# Fitting an antibody Fv to a mixed polar and greasy site on an IclR-type domain

A surface that mixes hydrocarbon with charge poses a chemical problem. Covering its leucines and valines releases water favorably, but covering the neighboring glutamates and arginine is costly unless the binder replaces their hydrogen bonds. Such a site, formed from helices, strands and loops, lay on the HTH iclR-type domain-containing protein of Porphyrobacter sp. CACIAM 03H1.

Target sequence: MINDLHRAAQSSGSYAAVNDSSYADDACLEAAKMLQAQRQKRFSYFSNRAMFTDLCWDILLCLFIGDAEARSASLGELSGAANCSPSTALRWLNVLVEEGIVRIVNHSEHVPEIGVALSAQGHSTMRRYLIDVATDSAPAMQP

Starting Fv: VH: QVQLQQSDAELVKPGASVKISCKASGYTYKSNAMHWAKQKPEQGLEWIGYINFNDGTTKYNEKFKGKATLTADKSSSTAYMQLNSLTSEDSAVYFCKRGVLGHWGQGTTLTVSS VL: DIQMTQSPASLSVSVGETVTITCRASENIYGQLAWYQQKQGKSPQLLVYAADTLADGVPSRFSGSGSGTQYSLKINSLQSEDFGSYYCQHYILGLSTFGGGTRLEIK

A model of the two together, with the target as the first chain:
Amino acid sequence: MINDLHRAAQSSGSYAAVNDSSYADDACLEAAKMLQAQRQKRFSYFSNRAMFTDLCWDILLCLFIGDAEARSASLGELSGAANCSPSTALRWLNVLVEEGIVRIVNHSEHVPEIGVALSAQGHSTMRRYLIDVATDSAPAMQP
Amino acid sequence: QVQLQQSDAELVKPGASVKISCKASGYTYKSNAMHWAKQKPEQGLEWIGYINFNDGTTKYNEKFKGKATLTADKSSSTAYMQLNSLTSEDSAVYFCKRGVLGHWGQGTTLTVSS
Amino acid sequence: DIQMTQSPASLSVSVGETVTITCRASENIYGQLAWYQQKQGKSPQLLVYAADTLADGVPSRFSGSGSGTQYSLKINSLQSEDFGSYYCQHYILGLSTFGGGTRLEIK
């Protein structure tokens, strides 16, 4: 409910122009708190500290999105999507495979063609985290 | 500190089977894979395969398929390697290690002798 | 399978000399290569990972380098405790192969 009123105030724009900096500052603070809380919630679902680098997290998000869109990813595609070298992507994928969070779906002697996806455990863990995050971000519809 | 304790040395006859254990204890690093390697006297190392504790998934070096069978007990943090149809070529020191770059066990010497 | 060719198989050198050991992979392994030292009767110990990163506690006289299919371990100013066997290992997504090894002996 409060978020709906906040959105309505923003949509009426021309009347809020006098206080734009103060209103924007409050929105920035709320956004920062939300982002911080989302990042800290990861500790409740993943125990290995190596998984909390930004690149490793970007890889996990890419794999979750790809699974939801019915596609797997090659190493080459992941390194491109994560904007990193193949050797950097491999370093984190090695960790994720050793943790049982990522699995190989397609073997190849040509390393960039090796296909990877979330394991059943990895997908379930990511899904529980993302539901928790989405639930915290939608207070307007609480019963 | 991770500690890997392997079972004692084995002396067995050709044709038999043996099961080597590797129990992990110690600190909080939670690699879920146990790797195994073979080293014959005065020779190099050979990677045998791994087992994942979470789902029991195994991957083997093709050379060891049919020779080695990897199993694990997550509740006891113990991995096992069974070697079948032993010959003198299986006489070696066998190592476990936690993770591909992790700590090594002390090794288990297997001697296959008629 | 990705093959690892390690050379030389053995090397006889004196304390104080500089040594280079090489490994060649049959395919690009993108720097996913480790080096191990093994003293007789002991388990291997990690020296270098990710081609060029020293493991904790390893003396700076050791260094790793390489990319693509060619990798090297260099030991500057050998000490008496550096004699033993050395192995390279590739590790790609849980799969692994060791090189044939290099025995480093006192001349």
């Amino acid at each position: 409910m409060i978020n709906d009123l906040h959105r309505a105030a923003q949509s009426s724009g021309s009347y809020a122009a006098v206080n734009d900096s103060s209103y924007a500052d409050d929105a920035c603070l709320e956004a920062a708190k939300m982002l911080q809380a989302q990042r800290q919630k990861r500790f409740s679902y993943f125990s290995n500290r190596a998984m909390f680098t930004d690149l490793c997290w970007d890889i996990l998000l890419c794999l979750f999105i790809g699974d939801a869109e019915a596609r797997s990813a090659s190493l080459g595609e992941l390194s491109g999507a994560a904007n990193c070298s193949p050797s950097t992507a491999l370093r984190w994928l090695n960790v994720l495979v050793e943790e049982g969070i990522v699995r190989i779906v397609n073997h190849s002697e040509h390393v960039p063609e090796i296909g990877v996806a979330l394991s059943a455990q990895g997908h379930s863990t990511m899904r529980r985290y993302l539901i928790d995050v989405a639930t915290d971000s939608a207070p307007a519809m609480q019963p | 500190q991770v500690q890997l304790q392997q079972s004692d040395a084995e002396l067995v006859k050709p044709g038999a089977s043996v099961k080597i254990s590797c129990k992990a204890s110690g600190y909080t690093y939670k690699s879920n894979a146990m790797h195994w390697a073979k080293q014959k006297p005065e020779q190099g190392l050979e990677w045998i395969g791994y087992i994942n504790f979470n789902d029991g998934t195994t991957k083997y070096n093709e050379k060891f398929k049919g020779k080695a069978t990897l199993t694990a007990d997550k509740s006891s943090s113990t991995a096992y390697m069974q070697l079948n149809s032993l010959t003198s070529e299986d006489s070696a020191v066998y190592f476990c290690k936690r993770g591909v770059l992790g700590h090594w066990g002390q090794g288990t010497t297997l001697t296959v002798s008629s | 399978d990705i093959q690892m060719t390690q050379s030389p198989a053995s090397l006889s050198v004196s304390v104080g000399e500089t040594v280079t050991i090489t490994c060649r992979a049959s395919e690009n392994i993108y720097g996913q290569l480790a080096w191990y030292q093994q003293k007789q009767g002991k388990s291997p110990q990690l020296l270098v990972y990710a081609a060029d990163t020293l493991a904790d506690g390893v003396p700076s006289r050791f260094s790793g380098s390489g990319s693509g299919t060619q990798y090297s371990l260099k030991i500057n100013s050998l000490q008496s405790e550096d004699f033993g066997s050395y192995y390279c290992q590739h590790y790609i997504l849980g799969l692994s192969t060791f090189g044939g090894g290099t025995r480093l002996e006192i001349k």

All structures and binding outcomes here were computed, and none was measured. H: and L: mark the binder's heavy and light chains, unprefixed residues belong to the target, and numbering is sequential along each chain.

In the starting model, the light chain covered a hydrophobic patch around L90, while H:H35 and the backbone of H:V100 hydrogen-bonded to E98. This design was the first running best.

## H:Y50L + L:Y49D

H:Y50, in CDR-H2, only grazed V97, and the framework residue L:Y49 had no steady target contact. Replacing both was predicted to impair binding severely, and the mutant was dropped. It had no reliable pose. The old contacts did not explain this, although either tyrosine may have supported the surrounding loops.

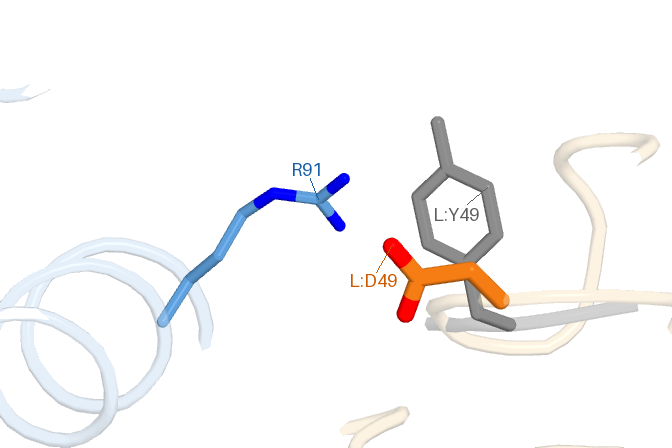
L:Y49D is shown with R91, with the old side chain gray, the new one orange and the target's residues blue. Dashes in these pictures mark polar contacts in a single prediction; a bond that most other predictions lack is treated as absent in the text.

## H:S31L + H:G99L

H:S31 in CDR-H1 brushed E98 and E99, and H:G99 in CDR-H3 brushed E98. The two leucines brought a predicted loss and were not kept. H:L99 packed against E98, while H:L31 found no steady partner. Hydrocarbon beside a carboxylate may have displaced water without compensation, or the loop may have needed glycine's flexibility.

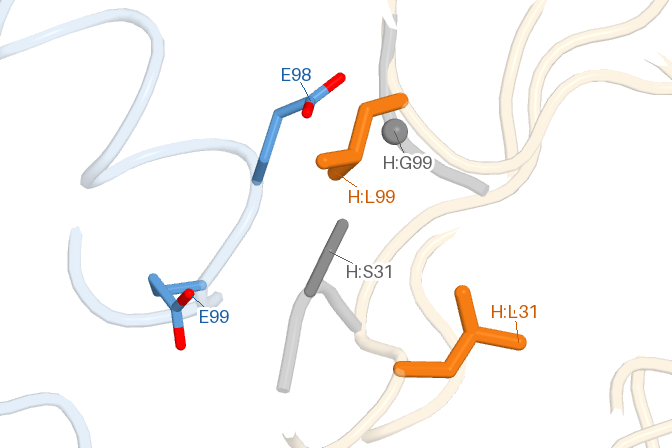
H:G99L and H:S31L are shown with E98 and E99.

## L:G31E

L:G31, in CDR-L1, made no lasting contact with the target. Glutamate there was predicted to improve binding, and this mutant became the running best. L:E31 hydrogen-bonded to S87, L:Y30 gained a backbone hydrogen bond with the same serine, and H:H35 now packed on E98. A carboxylate is a good acceptor for a serine hydroxyl, and this pairing probably anchored the loop at the edge of the hydrophobic patch.

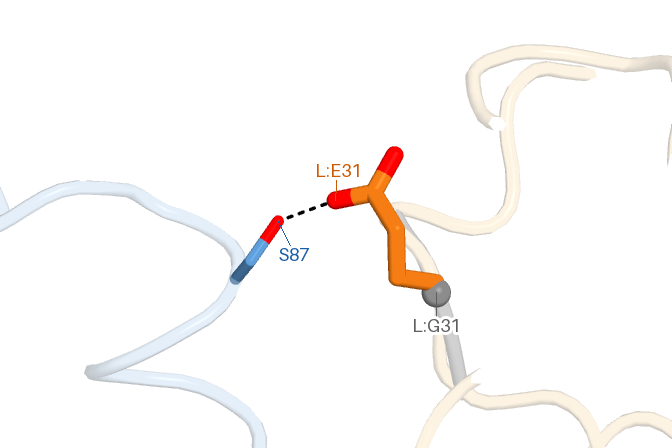
L:G31E is shown with S87.

## H:N54K

H:N54, in CDR-H2, hydrogen-bonded to Q121. With lysine, predicted binding was essentially unchanged, so the running best stood. H:K54 packed along Q121 and hydrogen-bonded to the backbone of E99, apparently trading one polar contact for another of similar worth.

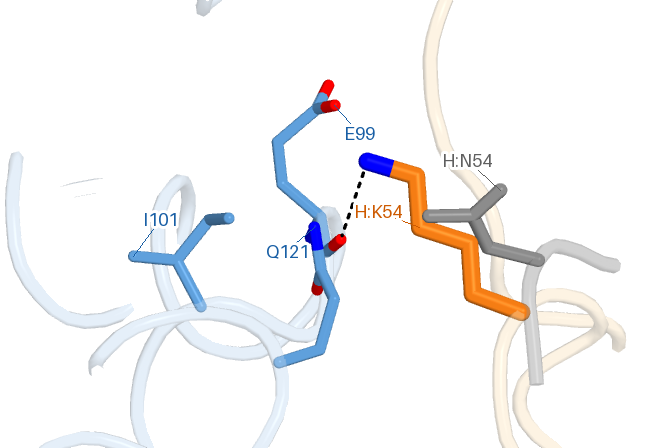
H:N54K is shown with E99, I101 and Q121.

## H:G99K + L:Q32H + L:L93R

H:G99 lay lightly against E98. L:Q32, in CDR-L1, packed on L90 and hydrogen-bonded to N94 and the S87 backbone. L:L93, in CDR-L3, nestled among L90, L93, V97, I104 and I114, with a backbone hydrogen bond to N94.

A large predicted loss ruled this mutant out, and no dependable pose emerged. Placing arginine's charge in a hydrocarbon pocket was a plausible cause, but the three mutations could not be judged separately.

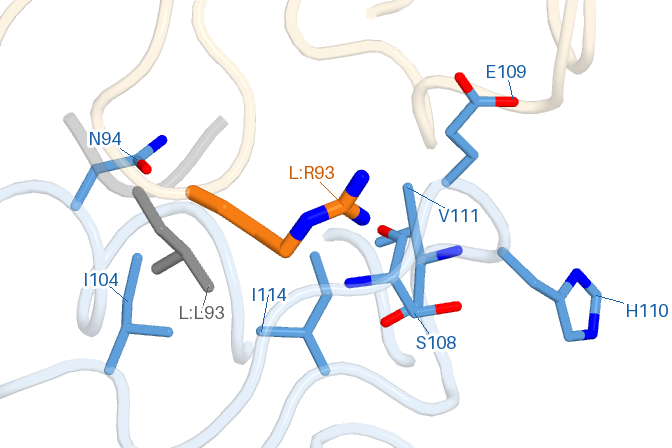
L:L93R, laid onto the earlier design's pose, is shown with N94, I104, S108, E109, H110, V111 and I114.

## H:N32Y + L:Q32N

H:N32, in CDR-H1, both packed against and hydrogen-bonded to E99, while L:Q32 spanned S87, L90 and N94. The pair was predicted to impair binding greatly and was discarded. The model could not place the mutant with confidence. Asparagine keeps glutamine's amide but is one methylene shorter, so it may have fallen short of its partners. The bulky tyrosine could also have been responsible.

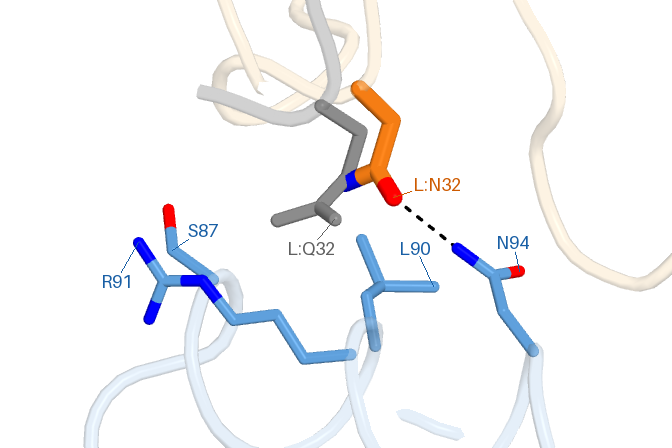
L:Q32N is shown with S87, L90, R91 and N94.

## H:K30Y + H:D55S + L:Q32Y

H:K30 skimmed N48 and E99, H:D55 skimmed Q121, and L:Q32 held its contacts with S87, L90 and N94. The result was a steep predicted loss, leaving the running best in place. Again the pose was uncertain. Histidine, asparagine and tyrosine at L:32 had each accompanied such a loss, suggesting that glutamine's reach and amide both mattered, though none was tested alone.

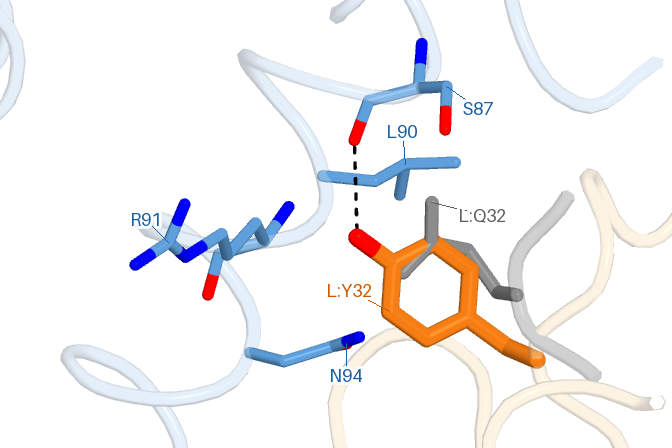
L:Q32Y is shown with S87, L90, R91 and N94.

## H:N52A + L:Y91F

H:N52, in CDR-H2, hydrogen-bonded to the E98 backbone, and L:Y91, in CDR-L3, bonded through its own backbone to N94. Removing both polar side-chain groups was predicted to impair binding, and neither mutation was retained.

H:A52 lost steady contact. L:F91 kept the backbone bond and packed on N94 and E98, and L:Q32 gained packing on R91. However, the hydrogen bonds from H:K59 to H107 and from L:D1 to E109 disappeared, as did L:E27's packing on E109. The added packing apparently did not repay these losses.

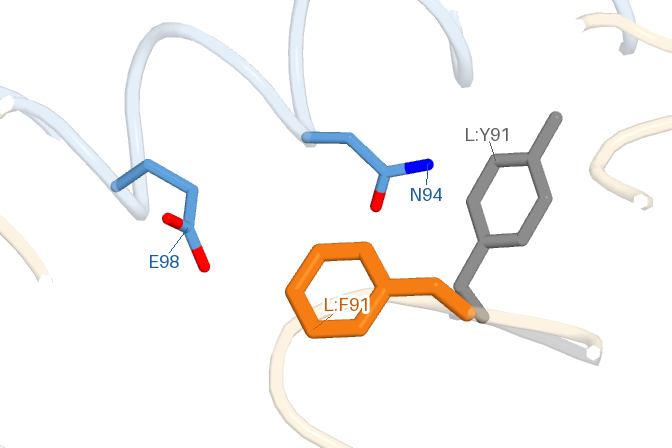
L:Y91F is shown with N94 and E98.

## H:A33L + L:T53D

H:A33, in CDR-H1, packed on E98, whereas L:T53, in CDR-L2, had no steady partner. This mutant gave a predicted gain and took over as the running best.

H:L33 reached V97 as well as E98, and L:D53 formed a salt bridge with R91. H:S31 and the backbone of H:N32 gained hydrogen bonds to the E98 backbone, and L:Y91 packed on N94. Meanwhile, H:N52 and H:K59 lost their hydrogen bonds, and H:H35 lost its packing on E98. Covering a valine and pairing with an arginine both made chemical sense, so either mutation or both could have supplied the gain.

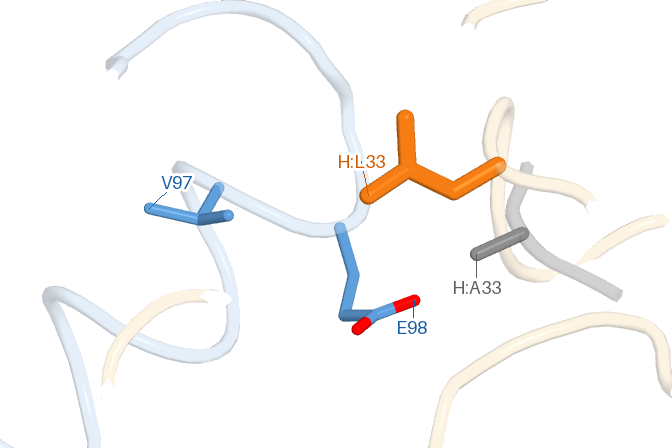
H:A33L is shown with V97 and E98.

## H:K30T + H:N32I + H:N54K

H:K30 barely reached E99. H:N32 shared a backbone-to-backbone hydrogen bond with E98, packed on E99 and bonded to its backbone. H:N54 packed on and hydrogen-bonded to Q121. Together the mutations were predicted to improve binding, and all three entered the running best.

H:T30 made no steady contact. H:I32 kept the E98 backbone bond and the E99 packing, H:K54 kept only the packing on Q121, and L:E27 came close to the like-charged E109. These contacts did not explain the gain. Since H:N54K had been neutral in an earlier background, the CDR-H1 mutations may have helped, perhaps by steadying that loop.

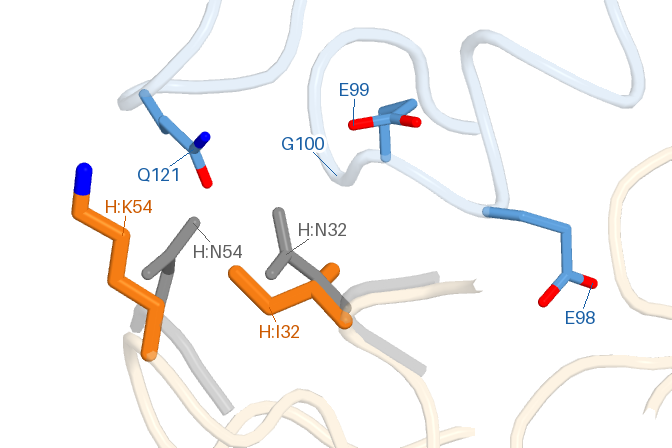
H:N32I and H:N54K are shown with E98, E99, G100 and Q121.

## L:L93V

L:L93 now packed on L90, L93, V97 and I104 and retained its backbone bond to N94. Shortening it to valine produced a predicted loss, so leucine stayed. L:V93 kept most of these contacts but exchanged L90 for L75, and L:I92 lost its packing on I114. L:E27 traded its proximity to E109 for a hydrogen bond to H110. The smaller, beta-branched side chain probably filled the pocket less well.

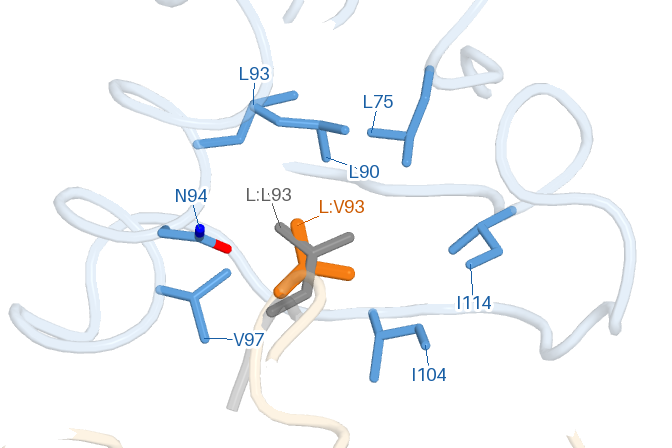
L:L93V is shown with L75, L90, L93, N94, V97, I104 and I114.

## L:L93Y

The same leucine, seated among L90, L93, V97 and I104, was next changed to tyrosine. Predicted binding fell sharply, and the running best was unchanged. No credible pose was found. A rigid ring with a hydroxyl was probably too large or too polar here. Taken with valine and arginine, this pointed to a pocket selective for both shape and hydrophobicity.

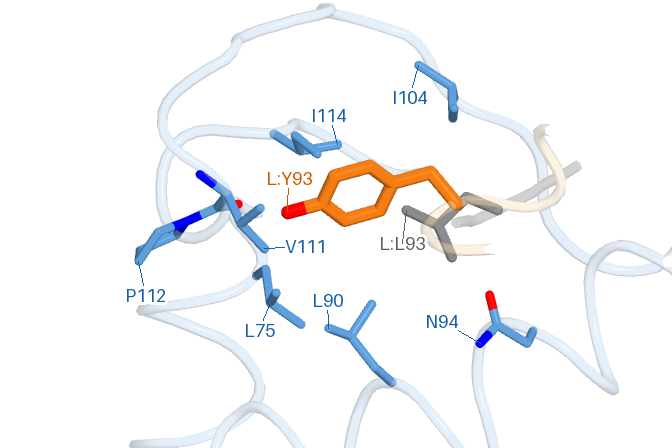
L:L93Y, laid onto the earlier design's pose, is shown with L75, L90, N94, I104, V111, P112 and I114.

## L:Y30H + L:D53N

L:Y30 lay across P86, L90, V111 and P112, with a backbone hydrogen bond to S87, and L:D53 paired with R91. This mutant was predicted to impair binding heavily and was set aside. It lacked a trustworthy pose. Histidine offered the hydrophobic surface a smaller, more polar ring, and asparagine removed the charge facing R91. Earlier designs had docked without that salt bridge, which cast more suspicion on L:Y30H without proving the case.

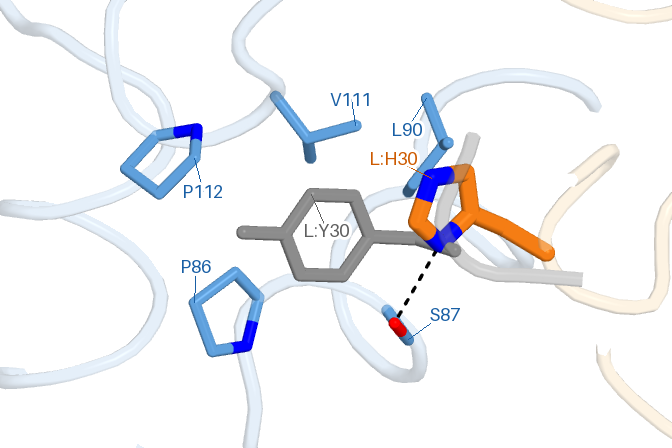
L:Y30H is shown with P86, S87, L90, V111 and P112.

## H:L33H + L:N28F + L:D53A

H:L33 packed on V97 and E98, L:N28 in CDR-L1 just touched V111, and L:D53 held the salt bridge to R91. A predicted loss followed, and the mutations were not carried forward. H:H33 packed on the same residues as leucine, L:F28 still only grazed V111, and L:A53 lost steady contact. The missing salt bridge was the most visible explanation, although histidine may also have suited V97 less well.

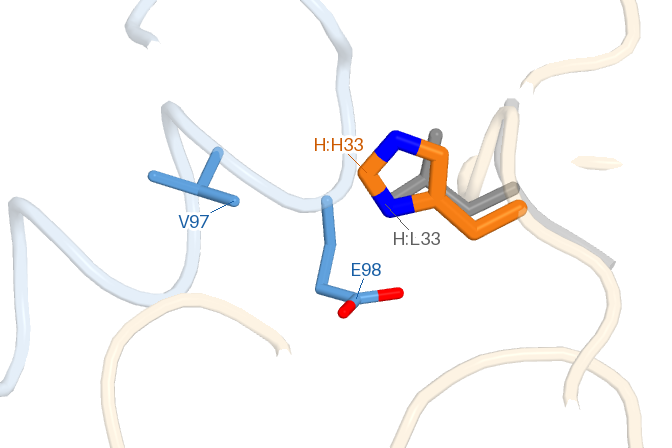
H:L33H is shown with V97 and E98.

## The final design and what the target favored

The best design overall carried H:K30T + H:N32I + H:A33L + H:N54K + L:G31E + L:T53D. It showed a large predicted gain over the start, with moderate confidence in the modelled interface.

Final Fv: VH: QVQLQQSDAELVKPGASVKISCKASGYTYTSILMHWAKQKPEQGLEWIGYINFKDGTTKYNEKFKGKATLTADKSSSTAYMQLNSLTSEDSAVYFCKRGVLGHWGQGTTLTVSS VL: DIQMTQSPASLSVSVGETVTITCRASENIYEQLAWYQQKQGKSPQLLVYAADDLADGVPSRFSGSGSGTQYSLKINSLQSEDFGSYYCQHYILGLSTFGGGTRLEIK

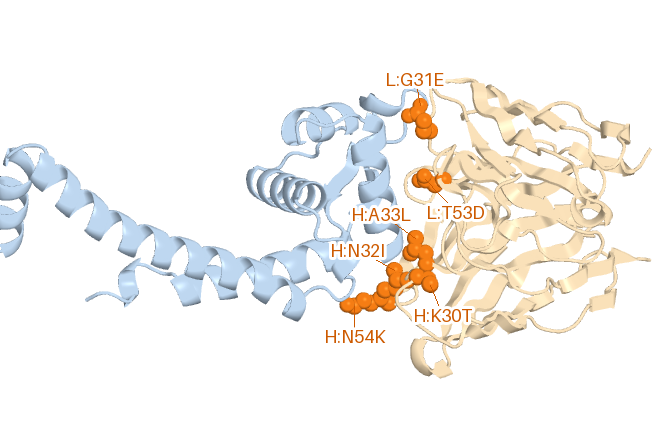
The final complex is shown with the target pale blue, the binder pale orange and the side chains that differ from the start as orange spheres.

The predictions favored a closely fitted hydrophobic center. The clearest preference was for leucine at L:93, against L90, L93, V97 and I104. Beside it, L:I92 and L:L95 extended the packing, and the broad ring of L:Y30 covered P86, L90, V111 and P112. Glutamine at L:32, linking L90 and N94, also appeared worth keeping.

Around this center, the predictions favored matched polar partners: glutamate at L:31 for S87 and, on evidence from combined mutations, aspartate at L:53 for R91. The heavy chain gripped E98 through hydrogen bonds from H:S31, H:H35 and the backbones of H:I32 and H:V100, with H:L33 covering V97. H:54 accepted either asparagine or lysine.

The predictions argued against a smaller, aromatic or charged residue at L:93. Less decisively, they disfavored replacing L:Y30 or L:Q32, neutralizing L:D53, placing leucines at H:31 and H:99 together, and exchanging the tyrosine pair H:Y50 and L:Y49, however little those two touched the target.